# Mutating a minibinder against a Pseudomonas N-acetyltransferase domain protein

The target was this N-acetyltransferase domain-containing protein from Pseudomonas: MALPHEIEGNGLRLLRPRPEFAPLLHTALKRSYELHKEFLRWPNAEVSLIDAKESLQRSVTASNSSDPTAEKKYYIFTSELDTLVGCIGVRYLPEQECNSLGYWVNIDCAGRGYMTNALQLVLPFLKALPTVLFISERNESSKKLAVRAGFELYGTIVGNSEDARDRSHNTLIYRIESQGNR

The starting binder had 73 residues: MSEIEKSLNEVRAMLGLPPLDLEADAEELGVTLEEMEDFVEYILFIDPGALFSMTSEQRAEAVLKFVERRKAQ

Folding the sequences together gives this model.
Amino acid sequence: MALPHEIEGNGLRLLRPRPEFAPLLHTALKRSYELHKEFLRWPNAEVSLIDAKESLQRSVTASNSSDPTAEKKYYIFTSELDTLVGCIGVRYLPEQECNSLGYWVNIDCAGRGYMTNALQLVLPFLKALPTVLFISERNESSKKLAVRAGFELYGTIVGNSEDARDRSHNTLIYRIESQGNR
Amino acid sequence: MSEIEKSLNEVRAMLGLPPLDLEADAEELGVTLEEMEDFVEYILFIDPGALFSMTSEQRAEAVLKFVERRKAQ
Repeated sequence: MALPHEIEGNGLRLLRPRPEFAPLLHTALKRSYELHKEFLRWPNAEVSLIDAKESLQRSVTASNSSDPTAEKKYYIFTSELDTLVGCIGVRYLPEQECNSLGYWVNIDCAGRGYMTNALQLVLPFLKALPTVLFISERNESSKKLAVRAGFELYGTIVGNSEDARDRSHNTLIYRIESQGNR
Repeated sequence: MSEIEKSLNEVRAMLGLPPLDLEADAEELGVTLEEMEDFVEYILFIDPGALFSMTSEQRAEAVLKFVERRKAQ
């Protein structure tokens, strides 16, 4: 089933990428960077507006691509469109015959069930294939959602924890098998 | 080989993707291995799924932009 252009429900609106989202994205990424910077090895002083603009431009370009495997990304807002909750990205992996899903939650919105609600809106469109899901290890509410939705821990991307700059964090990979006749 | 490359390649193998060779990629692009590893951590932070769907050309472009921007700062 094709992913809709917009999804609305559960007090949320999930919108395809637009360049005007960059200031809100930049603010969210900066807040996340400040929380995690002691665990990161790169020496950048900050996450810039350019980083947010480039991320959005990649997303806009993928949304306009005729490639069926191009990333379809949703930026998640509260219904008033004044708060960026986070983002869900969906890709089809043809060689693996599965969906790849990743997301992040604005730290100012974490722990309120928003991403749980957003995933509940997206997952029905993905059930014909297995789905792999990427979650920051630090996002406890998202890990609980993955388990409740039937995902199982499948793998881990270990962040850099070298002795000089032990500022890493892990990305967890969860997997749920297809549910085509359910 | 760094822990980040090893772990990244373990996940890529689970997804049926060919491994990345960060040292070879860095040499080809004319950047240091440290710069390449910093890029991997950066892109995992900004867009965690990107390393599982970027083509080699997209990664090369992203690496070079990242390194160039760092030098300008």

Binder helix 3 supplied most of the starting contacts. Its E37 and D38 formed salt bridges with target R41, Y42 lay against target W42 and hydrogen-bonded to target D51, and F45 nestled among target S32, Y33 and W42. On helix 1, V11 and L15 met target strand residues I157 and F134. Loop residue D47 paired with target R58 and K73, and R69 on helix 4 with target D51 and E54.

All structures and outcomes here are computed predictions, not laboratory measurements. Mutations always refer to the binder.

## Round 1: S7→L, V11→I, I43→L

With S7→L, V11→I and I43→L, predicted binding was unchanged. On helix 1, L7 gained contact with target I157 while position 11 lost it, perhaps an even trade. Position 43 still only grazed target R58. The starting sequence remained the working design.

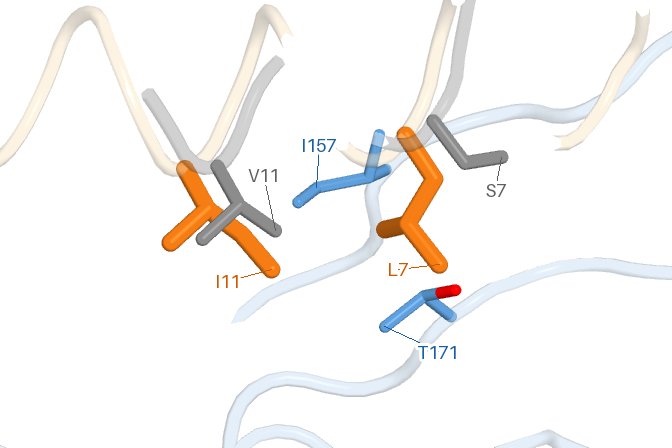
S7→L and V11→I near target I157 and T171, with the old binder laid onto the new pose, old side chains gray, new ones orange and target residues blue. Here and below, any dashes link polar atoms that lie close in one sampled model; the text counts only contacts that most of the models share.

## Round 2: D38→N, A50→L

D38→N with A50→L ranked about the same and was not kept. The neutral amide gave up the salt bridge to target R41, and L50 found no steady partner. The pose shifted, breaking binder E37's salt bridge too, but new contacts with target V158 and N160 may have compensated.

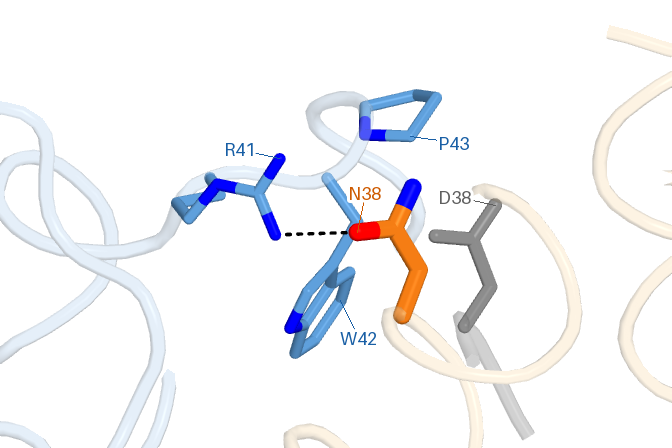
D38→N beside target R41, W42 and P43.

## Round 3: M14→D, F45→N, F52→Y

The calculation disfavored M14→D, F45→N and F52→Y, which were dropped. The variant could not be placed reliably. Of the original residues, only F45 had substantial contacts, so removing its ring from target S32, Y33 and W42 is a plausible cause, though it was not tested alone.

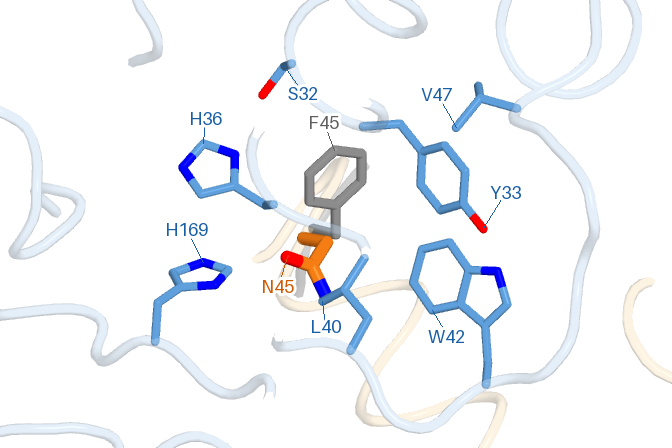
F45→N laid onto the earlier design's pose, near target S32, Y33 and W42.

## Round 4: M14→F

M14→F improved predicted binding and entered the working design. Methionine had only brushed target Y154. Phenylalanine settled against target F134 and I173, with a backbone hydrogen bond to target Q96. A broad, rigid ring probably covered this hydrophobic strand surface better.

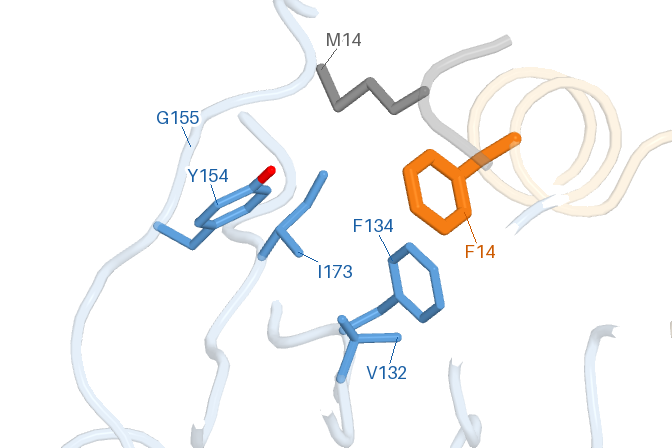
M14→F among target F134, Y154 and I173.

## Round 5: E41→Q, Q73→R

E41→Q and Q73→R left the ranking level and were set aside. Glutamine preserved the hydrogen bond to the backbone of target R41, an interaction that needs no charge. At the binder's tail, R73 made no lasting contact.

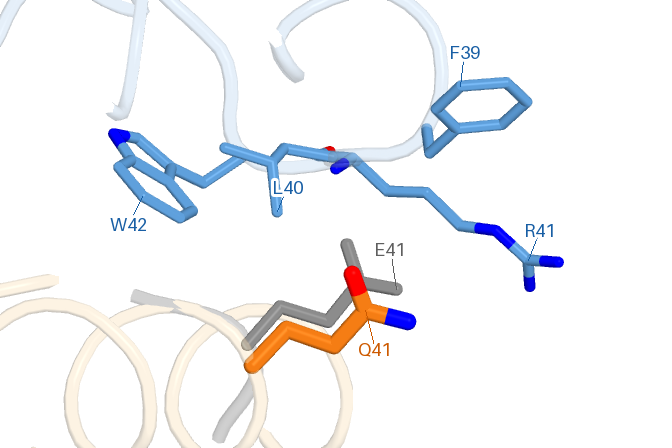
E41→Q beside target L40, R41 and W42.

## Round 6: R69→Q, R70→F

The helix 4 pair R69→Q and R70→F ranked worse and was discarded. No dependable pose emerged. R69 had formed a salt bridge with target E54, whereas R70 had only skimmed target P43. Losing that bridge may have mattered, but the two effects cannot be separated.

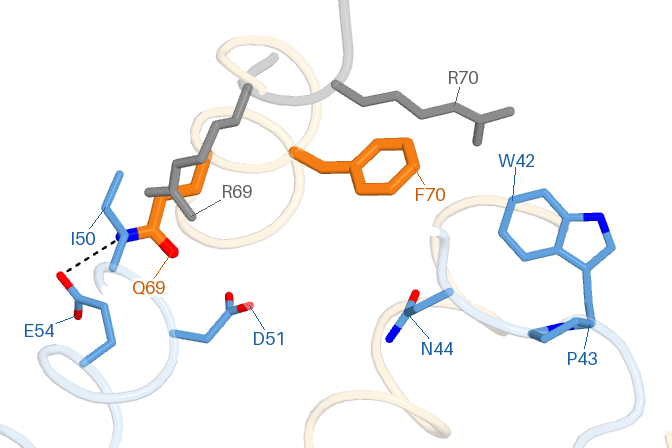
R69→Q and R70→F near target P43, D51 and E54.

## Round 7: S7→R

Predicted binding was unchanged by S7→R. Arginine reached target H169 where serine had no steady partner, but this loop contact brought no evident benefit, so S7 stayed.

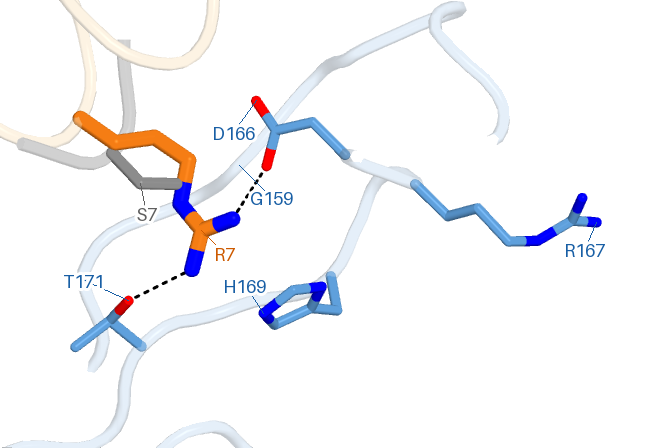
S7→R near target D166, H169 and T171.

## Round 8: E41→A

E41→A also ranked level with the working design and was not adopted. Alanine still touched target R41 but lost the hydrogen bond to its backbone, suggesting that the bond was dispensable.

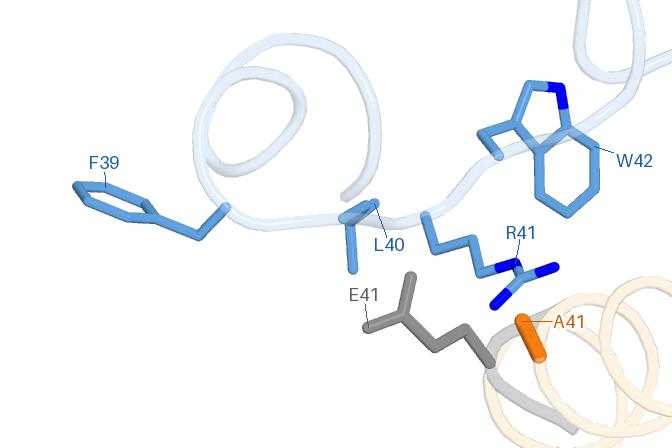
E41→A beside target L40, R41 and W42.

## Round 9: E3→D, K6→Q, L15→M

The calculation favored E3→D, K6→Q and L15→M, and all three helix 1 mutations were carried forward. The shorter D3 no longer sat near the like charge of target D166. Q6 hydrogen-bonded to target N160, which lysine had hardly reached, and M15 retained leucine's contacts with target L93 and F134. Less repulsion and the new bond could both have helped, but no mutation was isolated.

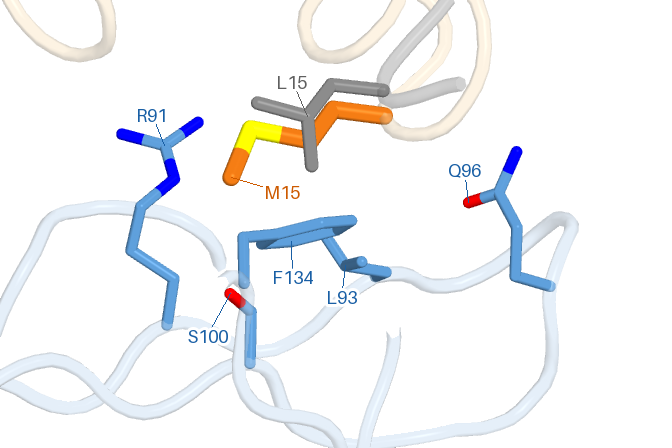
L15→M near target L93, Q96 and F134.

## Round 10: M15→L, I46→P, R70→I

M15→L, I46→P and R70→I greatly reduced predicted binding and were rejected. The resulting pose was uncertain. Leucine had been accommodated at 15 before, and R70 had only grazed target W42. Proline is the leading suspect, since it disrupts helical hydrogen bonding and replaced a helix 3 residue touching target L29, V47 and D51. The other two may have added to the loss.

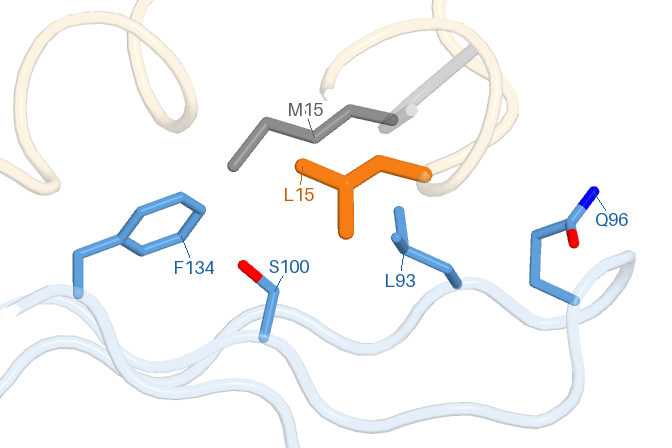
M15→L near target L93 and F134.

## Round 11: M15→N, R69→Y

M15→N with R69→Y ranked far worse, so neither was kept. The short, polar N15 held on to target L93 but lost target F134. Y69 gave up the salt bridge to target E54, and binder P48 came away from target W104. Both hydrophobic and electrostatic losses may have contributed.

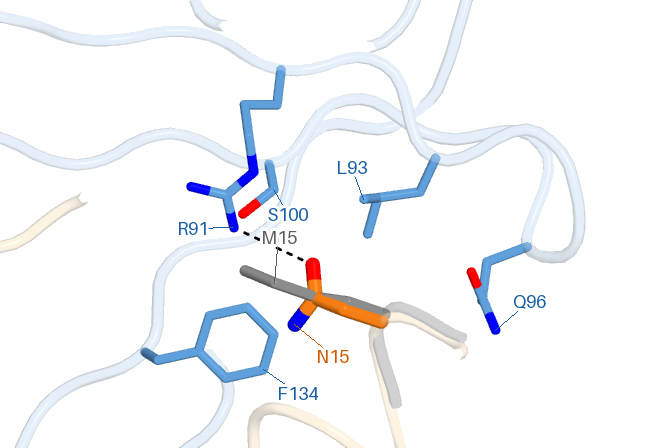
M15→N near target L93, S100 and F134.

## Round 12: S7→R

Tried on the updated working design, S7→R again left predicted binding unchanged and was not retained. Arginine now hydrogen-bonded to target H169, and binder R70 leaned on target W42. Added contacts alone did not mean a better ranking.

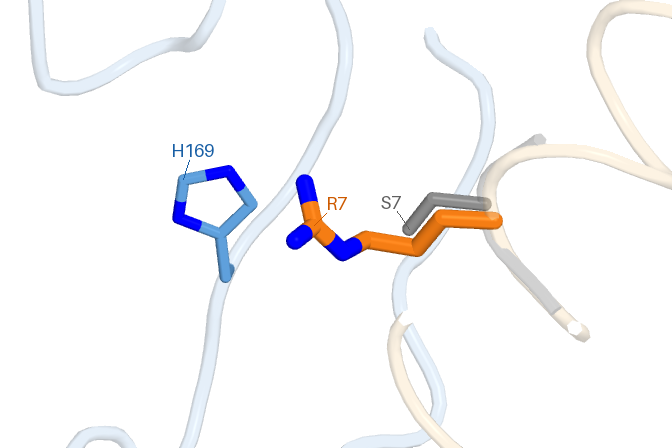
S7→R beside target H169.

## Round 13: I43→Q

I43→Q was disfavored, and isoleucine stayed. Neither side chain did more than brush target R58, but the nearby binder loop changed. D47 lost target S55 and R58 and approached the like-charged target E71, while P48 lost target W104. A hydrophobic residue at 43 may help position that loop.

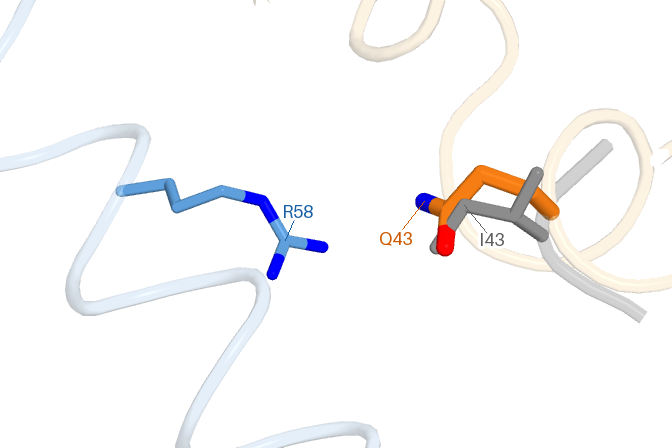
I43→Q beside target R58.

## Round 14: R70→V

R70→V reduced predicted binding and was dropped. Arginine had only skimmed target W42, whereas valine rested on target P43, and binder F45 gained target L40. These contacts do not explain the decline.

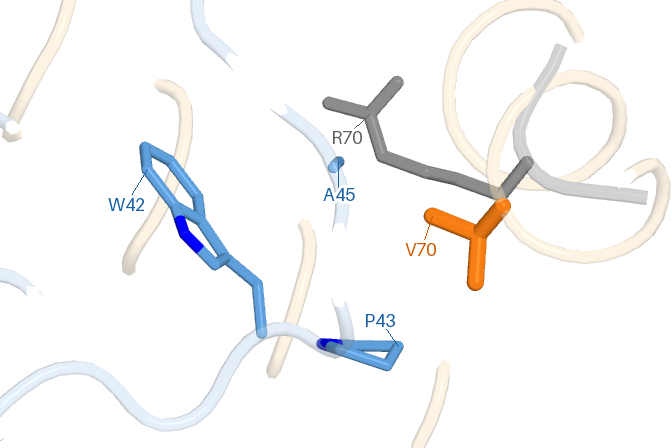
R70→V near target W42, P43 and A45.

## Round 15: E34→I, E41→Y, F45→L

Together, E34→I, E41→Y and F45→L ranked worse and were discarded. I34 scarcely reached the target, and Y41 lost glutamate's contacts with target R41 and W42. L45 kept target Y33 but exchanged target S32 and W42 for H36 and L40. A looser fit of helix 3 around target W42 is one possible reading.

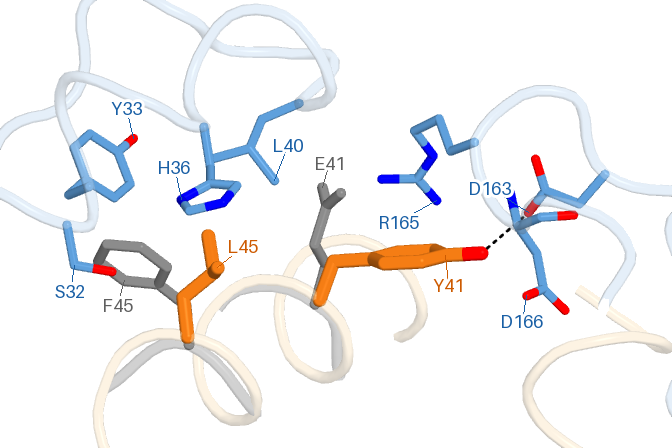
F45→L and E41→Y near target S32, Y33, H36 and L40.

## Round 16: E37→Q, E41→F, I43→V

Predicted binding fell with E37→Q, E41→F and I43→V, leaving the working design as it was. Q37 lost the salt bridge to target R41, F41 retained only target W42, and V43 had no steady contact. The binder loop also lost target S55 and W104, as in round 13. Any of the three could have been responsible.

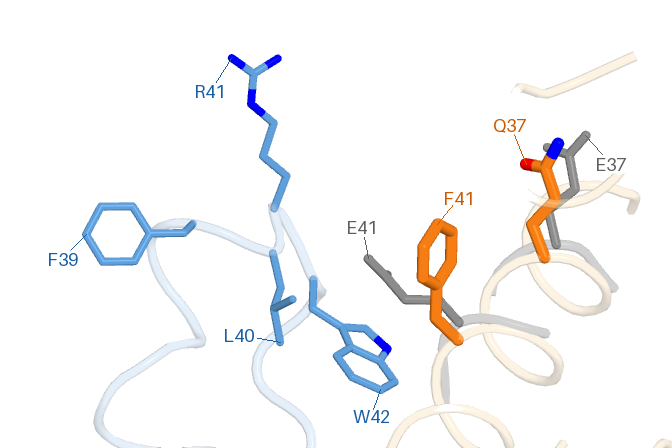
E41→F and E37→Q beside target L40, R41 and W42.

## Round 17: V11→I, R70→Y

V11→I and R70→Y ranked better and joined the working design. I11 kept target F134 and added target T171. Where arginine had made only glancing contact, Y70 spread across target W42, P43 and N44 and hydrogen-bonded to target D51. A ring bearing a hydroxyl may suit this mixed surface in a way that valine, isoleucine and phenylalanine cannot, although I11 could share the credit.

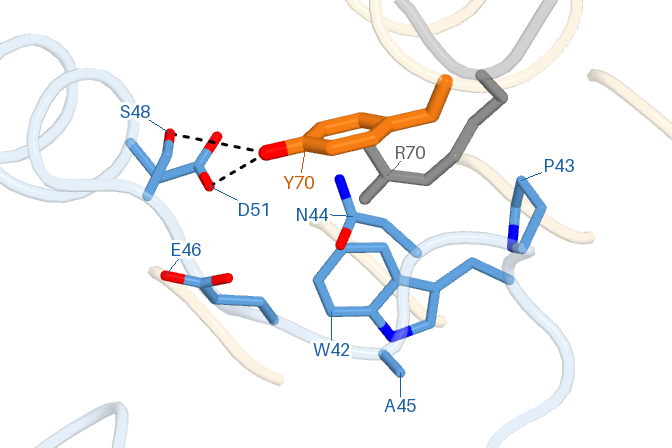
R70→Y among target W42, P43, N44 and D51.

## Round 18: E10→G, G49→W

E10→G and G49→W were favored by the calculation and kept. Loop residue G49 had lacked a steady partner, but tryptophan lay against target G102, Y103 and F134 and hydrogen-bonded to the Y103 backbone. G10 largely released target I157, binder I46 lost target L29, and binder D47 lost its bridge to target R58. The indole's contacts plausibly outweighed these losses, though it was not tested alone.

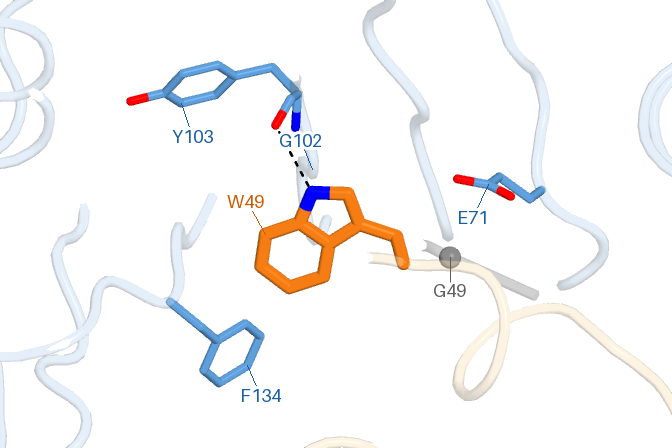
G49→W among target E71, G102, Y103 and F134.

## The final design

The best design ranked far better than the start and had a confidently predicted interface: MSDIEQSLNGIRAFMGLPPLDLEADAEELGVTLEEMEDFVEYILFIDPWALFSMTSEQRAEAVLKFVERYKAQ

It carried E3→D, K6→Q, E10→G, V11→I, M14→F, L15→M, G49→W and R70→Y.

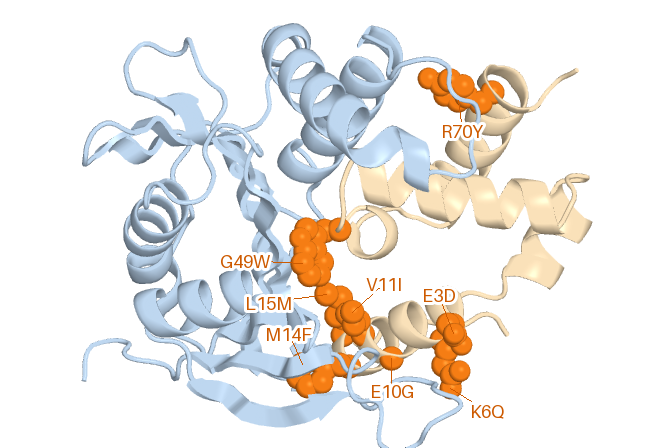
The final complex, with the target pale blue, the binder pale orange and side chains that differ from the start as orange spheres.

## What this target wants from a binder

The predictions favored hydrophobic coverage around target F134, supplied by binder I11, F14, M15 and W49. The evidence was cleanest for F14, which improved predicted binding on its own. Around target W42 and D51, the favored designs used tyrosines at binder positions 42 and 70, each combining ring contact with a hydrogen bond. They also kept aromatic F45 against target Y33 and positive R69 by target E54, and placed the amide of Q6 at target N160.

The calculation disfavored glutamine at binder position 43 and valine at 70 as single mutations. It also disfavored combinations containing proline at 46, asparagine at 15, aspartate at 14, aromatics at 41, or replacements for F45 or R69, though individual blame there is uncertain. It was largely indifferent to longer side chains at 7 and to losing the charge at 38 or 41 without adding bulk.